Reading an antibody interface on a bacterial GIY-YIG protein

The starting design is an antibody Fv set against a bacterial GIY-YIG domain-containing protein, on a largely helical surface rich in lysine and arginine. Every structure and change in binding described here comes from computer prediction, not from laboratory measurement.

Target: MKCYYTYIITNRKSGTIYTGMTNDLAVRIYQHKQKLVPGFSKKYNLNKLVWFEEHRTPQDAIDREKQIKGWKRYKKIALIEEMNPQWMDLYKGLF

Starting design: VH: QVQLVQSGAEVKKPGASVKVSCKASGYTFTDYTIHWVRQAPGQGLEWMGYIYPYDDDIKYNEKFRGKATMTSDTSASTAYMELSSLRSDDTAVYYCARTADYQDYFGYWGQGTTVTVSS VL: DIVMTQSPSTLSASVGDRVTITCKASQDIGDVLAWYQQKPGKAPKLLISDAKYLESGVPSRFSGSGSGTEFTLTISSLQPDDFATYFCQQTYSPVDTFGQGTKLEIK

Predicted starting complex, target first:
Amino acid sequence: MKCYYTYIITNRKSGTIYTGMTNDLAVRIYQHKQKLVPGFSKKYNLNKLVWFEEHRTPQDAIDREKQIKGWKRYKKIALIEEMNPQWMDLYKGLF
Amino acid sequence: QVQLVQSGAEVKKPGASVKVSCKASGYTFTDYTIHWVRQAPGQGLEWMGYIYPYDDDIKYNEKFRGKATMTSDTSASTAYMELSSLRSDDTAVYYCARTADYQDYFGYWGQGTTVTVSS
Amino acid sequence: DIVMTQSPSTLSASVGDRVTITCKASQDIGDVLAWYQQKPGKAPKLLISDAKYLESGVPSRFSGSGSGTEFTLTISSLQPDDFATYFCQQTYSPVDTFGQGTKLEIK
């Protein structure tokens, strides 16, 4: 069964955040940490996984990504802190 | 090319209403929020609220609740702000602004619409 | 609402000067602050996002710093095009607020 993910990465607590989606979360976060994903996340050194959500279809992950991207910062922070109040890097937990 | 083009200047009498339009182009209208900001003559910037056309999420600054009504028309890629029961202290330039590509700062601005309320 | 207080309100300077504008937040807003430049009769222009990141096309003489409650905008060598009014903005809270502005004038 394939899983799809909507995720949030950052550089630090209450810092710059980026919302993305992927079909392989561990690989995608590794790519961010290695600065292999060009654009915004590379420019701002965003590589700390602070939130993610699993979806059964790619369309659900895309829809969630679009929803979150348009939120004001305080709603994104509330979402992160519900799962991860200390803003721990969740990357190692994927293994 | 992202562009926001606002409707023209308006002169109104106290008690009237005005509806300012903000036509968006150069991007997918439903992907970004549109904010409204006012600037009274010689004054600073004041945030009025936003609309997110994707799901019609709307938030008003409480100062403008009941005064301002924000709507959008996705088929026309246009956001609207209506000001009701105009008073002389509603005289200002009103801007629409779209958020930056990845953050909720205002990366793109309309040219502004001057609303003048005088008796 | 989070109150953003800018200082100074007016700044007179000469071409070539290094200038600094300060913005203080009434509570901790992390890095969630932007700087805008506004010239008379024009819409504001976003200069800096998240306290320190220059927007595309903004000259490198502009820089931002700070976190938490205290933030600065610095112009390292003032140019004629830089005479304008500057605003800080927080978007940390549900209600966006701007500083009252700093007018940068030719001395």

Binder residues carry HC for the heavy chain or LC for the light chain, and unprefixed residues belong to the target. Numbering runs sequentially along each chain, not by an antibody scheme.

In CDR-H2, HC Y50, HC Y52 and HC Y54 lie along the target from K66 to K72. In CDR-H3, HC Y102 and HC Q103 meet F40, and HC D104 hydrogen bonds to the backbone of R73. Salt bridges join HC D57 to K75, LC D31 to R12, LC D50 to R73 and LC D96 to K72. Each round makes one replacement in the parent sequence, the best design so far, and only an improvement is carried forward.

Round 1. HC Q103 rests against F40. What does HC Q103R do?

Prediction: Binding is about the same. Arginine keeps F40 and hydrogen bonds to Y44, but LC D50 loses its salt bridge to R73 and LC Y92 leaves I77. The gains and losses may cancel.

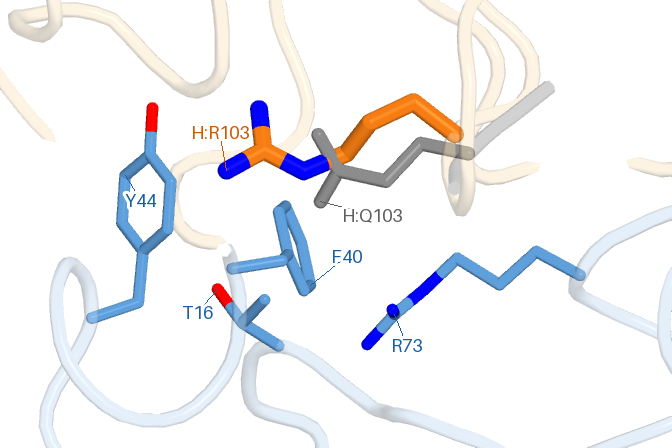
HC Q103R, with the old side chain in gray, the new one in orange, and target T16, F40, Y44 and R73 in blue. Here and below, any dashes link polar atoms that lie close in one sampled model; some don't hold up in repeat predictions, and the text doesn't count them.

Round 2. LC D50, in CDR-L2, hydrogen bonds to T16 and pairs with R73. How does LC D50Y fare?

Prediction: The variant is predicted to bind far worse. No reliable pose emerges, so its contacts are unknown. Since round 1 loses the salt bridge without net harm, the ring's bulk or loss of the T16 bond may matter more.

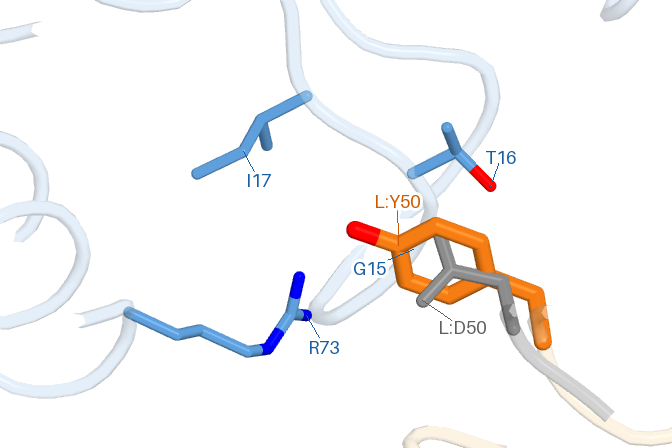
LC D50Y beside target G15, T16, I17 and R73.

Round 3. LC S49, a framework residue, only grazes Y44. What follows from LC S49M?

Prediction: Binding hardly changes. The longer methionine still only brushes Y44, and a new contact between HC D104 and K72 brings no evident benefit.

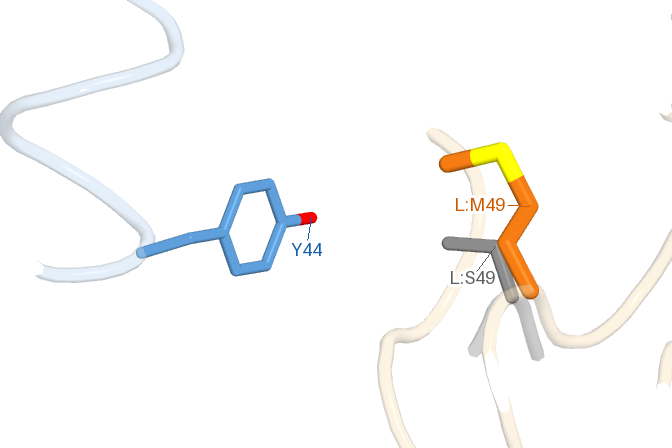
LC S49M beside target Y44.

Round 4. HC Y102 lies against the rings of Y18 and F40. What happens with HC Y102S?

Prediction: The design is expected to bind about as well. Serine gives up Y18 but still touches F40, suggesting that a ring here is dispensable.

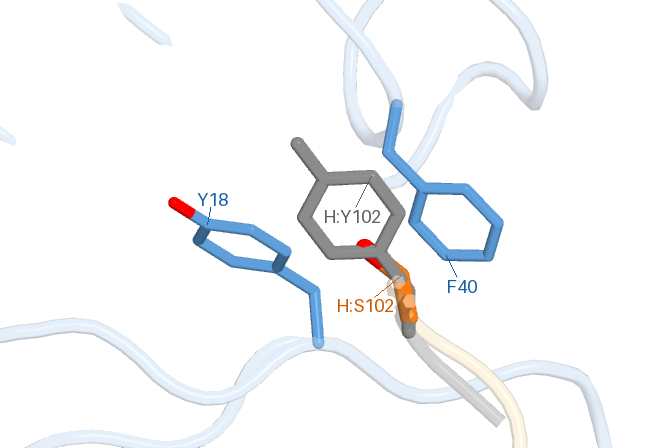
HC Y102S with target Y18 and F40.

Round 5. HC Q103 offers F40 a neutral side chain. How does the positive charge of HC Q103K compare?

Prediction: Binding stays level. Like arginine, lysine keeps F40 and hydrogen bonds to Y44, while the same light chain contacts with R73 and I77 disappear.

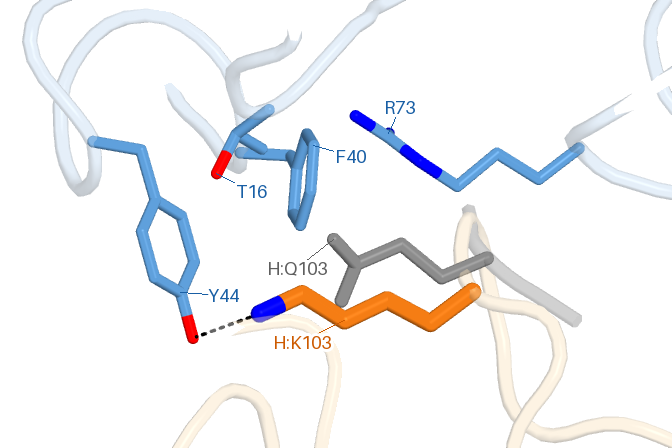
HC Q103K among target T16, F40, Y44 and R73.

Round 6. HC Y54 leans on K66 and Q67 in a target helix. What comes of HC Y54R?

Prediction: This design is predicted to bind better, and HC Y54R enters the parent sequence. Arginine keeps both contacts, while HC D104 now meets K72 and forms a salt bridge with it. That bridge may explain the gain. The nearby acidic D63 may also favor arginine, although no direct pairing appears.

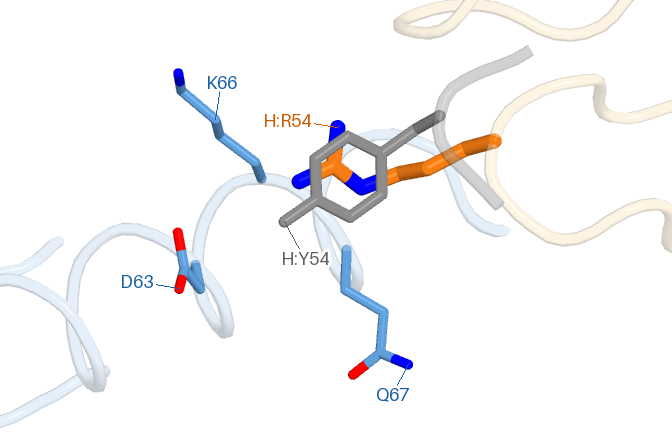
HC Y54R with target D63, K66 and Q67.

Round 7. LC Y53, in CDR-L2, hydrogen bonds to N11 and sits against Y44. What is the effect of LC Y53T?

Prediction: There is little difference in binding. Threonine retains Y44, while the N11 bond goes, as does the contact of LC D31 with G15. Neither seems essential.

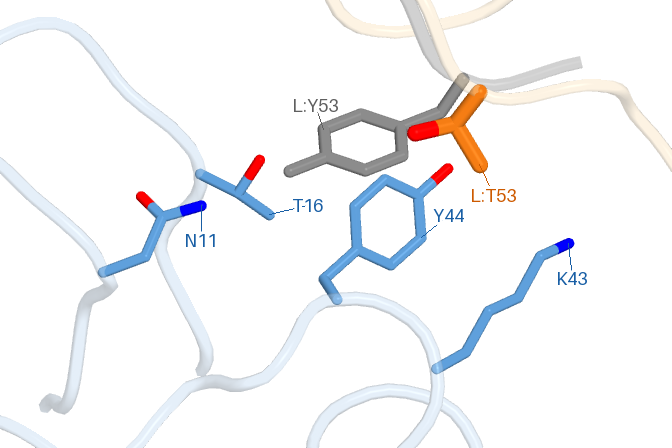
LC Y53T near target N11, T16, K43 and Y44.

Round 8. LC Y53 still touches N11 and Y44 in the parent sequence. What if LC Y53F removes just its hydroxyl?

Prediction: Binding is essentially unchanged. Phenylalanine keeps Y44 and loses N11, again suggesting that this hydrogen bond adds little.

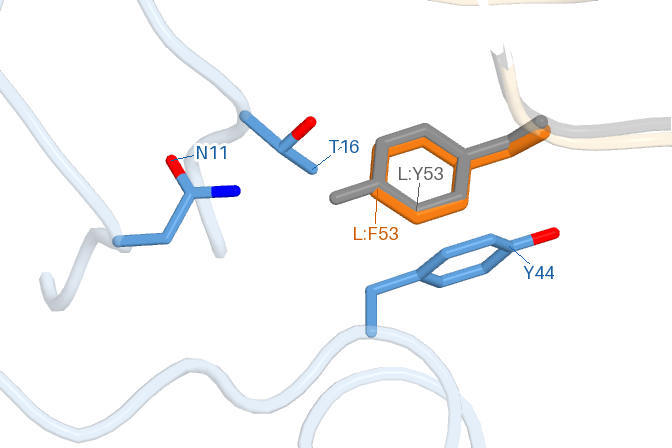
LC Y53F near target N11, T16 and Y44.

Round 9. The ring of HC Y50 lies against K72. How does the design respond to HC Y50N?

Prediction: It is predicted to bind far worse. Asparagine scarcely reaches K72, HC D104 loses its bridge to that lysine, and LC D31 leaves G15. New heavy chain contacts with K66, Q67 and G70 do not compensate. The ring probably helps hold K72 in place for charge pairing.

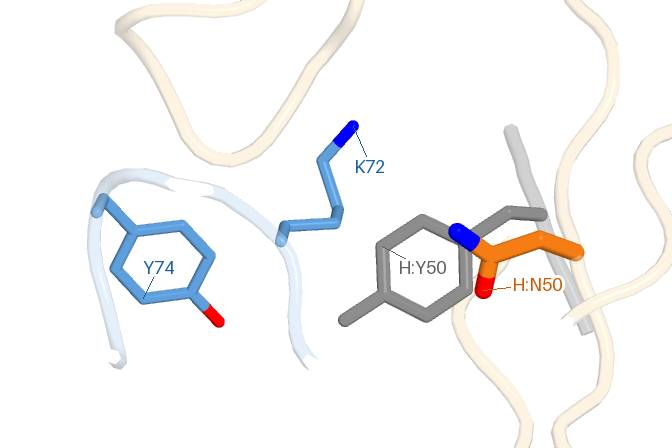
HC Y50N with target K72 and Y74.

Round 10. HC A100, in CDR-H3, has no lasting contact with the target. What does HC A100T bring?

Prediction: Binding remains much as it is. Threonine makes no steady contact either, and the other contacts are unchanged.

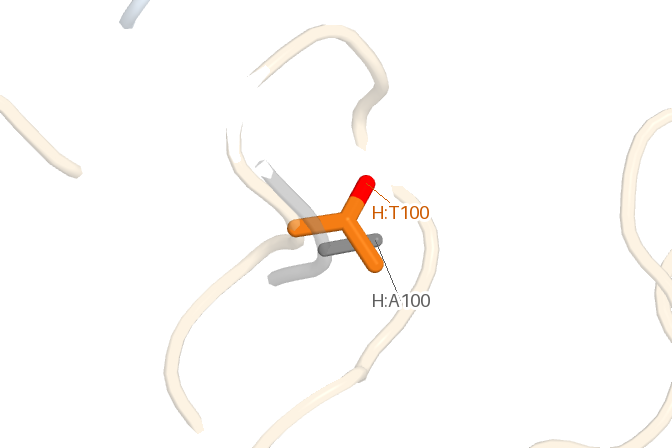
HC A100T, with no target residue close enough to draw.

Round 11. HC D104 touches K72 and R73, pairing with the first and hydrogen bonding to the backbone of the second. Where does HC D104A lead?

Prediction: Far worse binding is predicted, and the complex cannot be modelled with confidence. Alanine can make neither polar interaction, so the carboxylate is likely a central anchor.

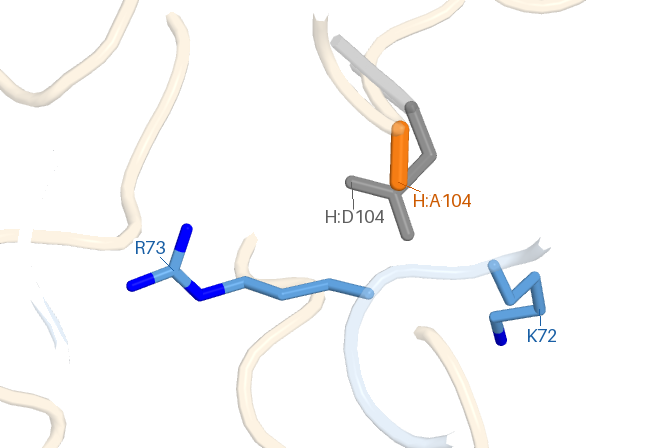
HC D104A with target K72 and R73.

Round 12. HC Q103 still rests on F40. How does HC Q103K behave now that the parent sequence contains HC R54?

Prediction: Binding again comes out about even. Lysine touches F40, this time without Y44. CDR-H2 gains contacts with Q67 and K75 while the light chain loses some with R12, S14 and G15, possibly an even trade.

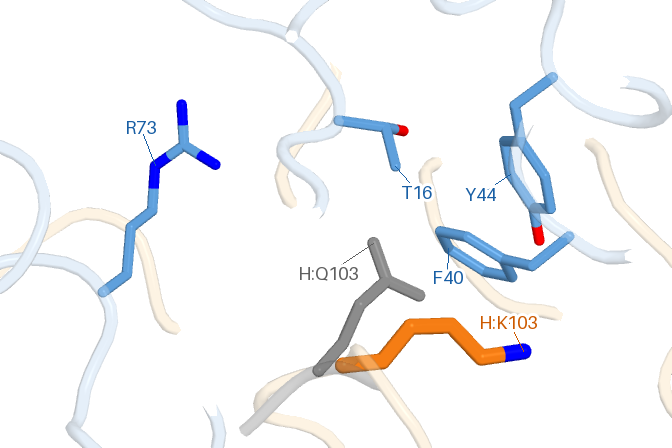
HC Q103K with target T16, F40, Y44 and R73.

Round 13. What if HC Q103S shortens the glutamine that reaches F40?

Prediction: The variant should bind about equally well. Serine has no stable target contact, which suggests that touching F40 from here contributes little.

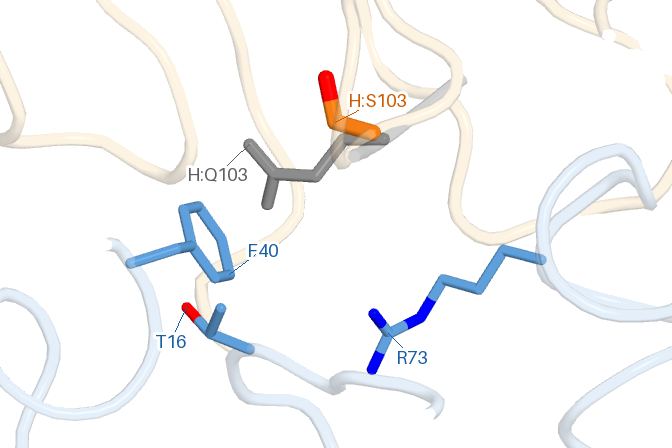
HC Q103S near target T16, F40 and R73.

Round 14. And what if HC Q103Y puts a ring in place of that glutamine beside F40?

Prediction: No real change in binding results. Tyrosine keeps F40, HC Y52 gains Q67, LC Y53 gains T16, and LC D31 loses G15. The position appears to tolerate very different side chains.

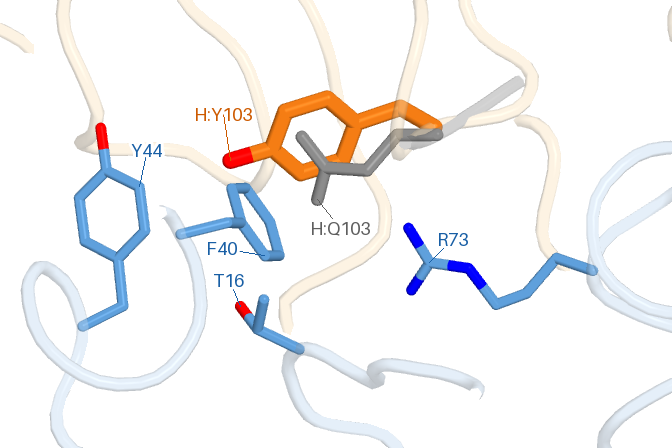
HC Q103Y among target T16, F40, Y44 and R73.

Round 15. HC D55, in CDR-H2, makes only glancing contact with W71. What does HC D55I do?

Prediction: The design is predicted to bind far worse. Isoleucine just brushes Q67, the bridge from HC D104 to K72 breaks, and LC D31 loses S14 and G15. The aspartate's own contact cannot explain this. It may support the loop's shape or complement the target's positive charge in ways that a branched hydrocarbon cannot.

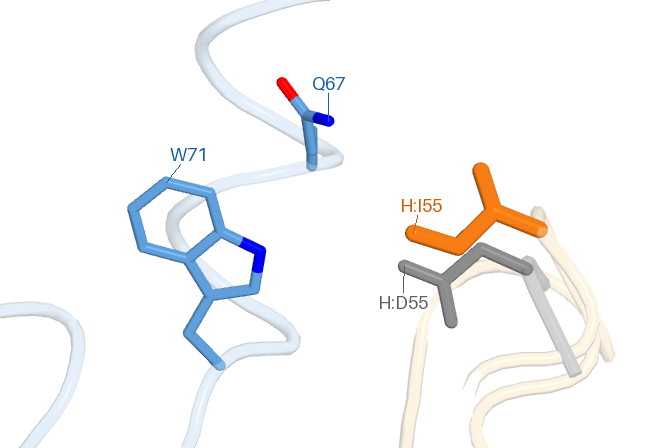
HC D55I near target Q67 and W71.

Round 16. LC T91, in CDR-L3, sits just within reach of K72 and R73. How does LC T91R turn out?

Prediction: Binding is predicted to be far worse, with no trustworthy pose to inspect. A long, positive side chain probably crowds and repels these two basic residues.

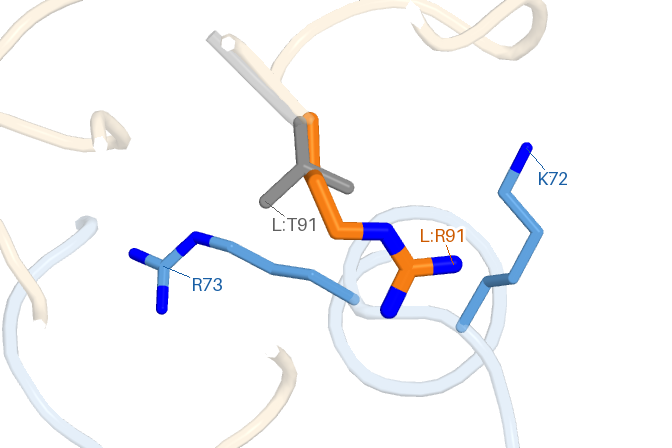
LC T91R beside target K72 and R73.

Round 17. In the parent sequence, HC Y52 lies against G70 and W71. What follows from HC Y52F?

Prediction: The variant is predicted to bind better, so HC Y52F is carried forward. Phenylalanine keeps both contacts and adds Q67. The starting design's hydrogen bond from HC Y52 to the K66 backbone is already absent, so dropping the hydroxyl may let the ring settle without burying an unpaired polar group.

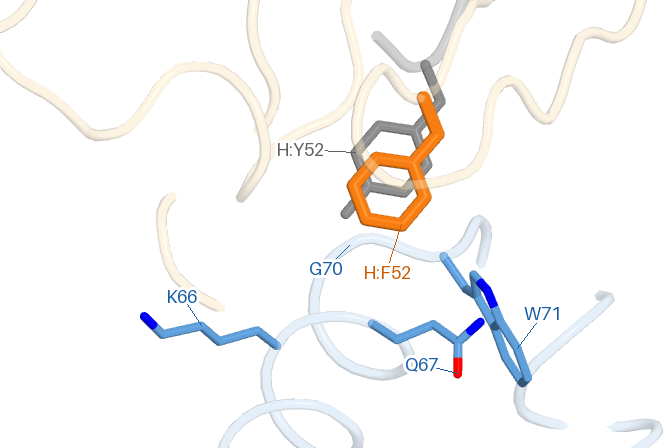
HC Y52F with target K66, Q67, G70 and W71.

Round 18. HC A100 still makes no steady target contact. What happens with HC A100V?

Prediction: Better binding is predicted, and the replacement joins the parent sequence. Valine does not engage the target either, and backbone hydrogen bonds from LC D31 to S14 and from LC L54 to K43 are lost, so contacts do not explain the gain. Because the similarly shaped threonine makes no difference in an earlier parent sequence, nonpolar bulk may be what helps, perhaps by steadying CDR-H3.

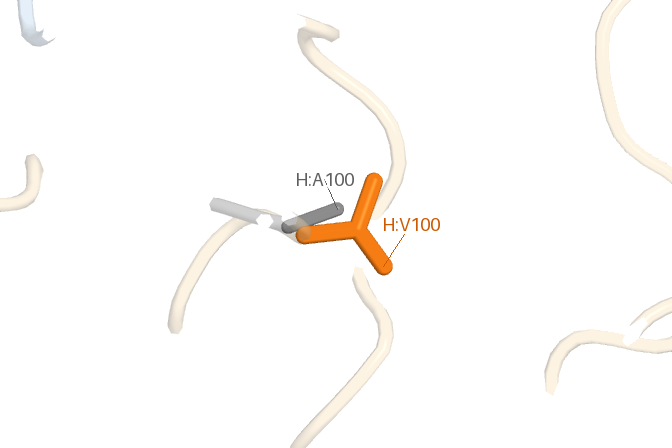
HC A100V, with no target residue near enough to show.

The best design overall combines HC Y52F, HC Y54R and HC A100V. It is predicted to bind far better than the starting design, and its interface is modelled with confidence.

Final design: VH: QVQLVQSGAEVKKPGASVKVSCKASGYTFTDYTIHWVRQAPGQGLEWMGYIFPRDDDIKYNEKFRGKATMTSDTSASTAYMELSSLRSDDTAVYYCARTVDYQDYFGYWGQGTTVTVSS VL: DIVMTQSPSTLSASVGDRVTITCKASQDIGDVLAWYQQKPGKAPKLLISDAKYLESGVPSRFSGSGSGTEFTLTISSLQPDDFATYFCQQTYSPVDTFGQGTKLEIK

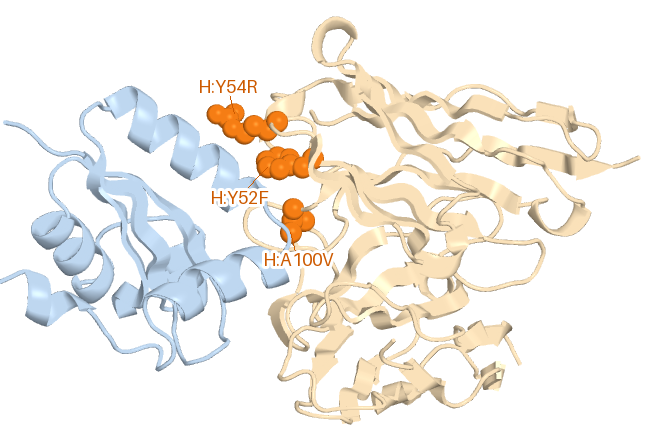
The whole final complex, with the target in pale blue, the binder in pale orange, and side chains that differ from the start as orange spheres.

For this target, the predictions favor a binder that surrounds K72 and R73 with acidic and aromatic side chains. The clearest cases are aspartate at HC 104, tyrosine at HC 50 against K72, and aspartate at LC 50 beside T16. Aspartate is also preferred over isoleucine at HC 55, despite little direct contact. HC D57, LC D31 and LC D96 keep their salt bridges in the final design, though no round tests them.

Along the stretch from K66 to W71, the predictions favor phenylalanine at HC 52 and arginine at HC 54, supported by valine at HC 100 away from the contact surface. HC 102, HC 103, LC 49 and LC 53, which face F40 and Y44, accept every replacement tried without clear gain or loss. The changes to avoid are removing the acid at HC 104 or HC 55, trading the ring at HC 50 for a small polar group, putting a bulky ring at LC 50, and placing a large positive side chain at LC 91 next to K72 and R73.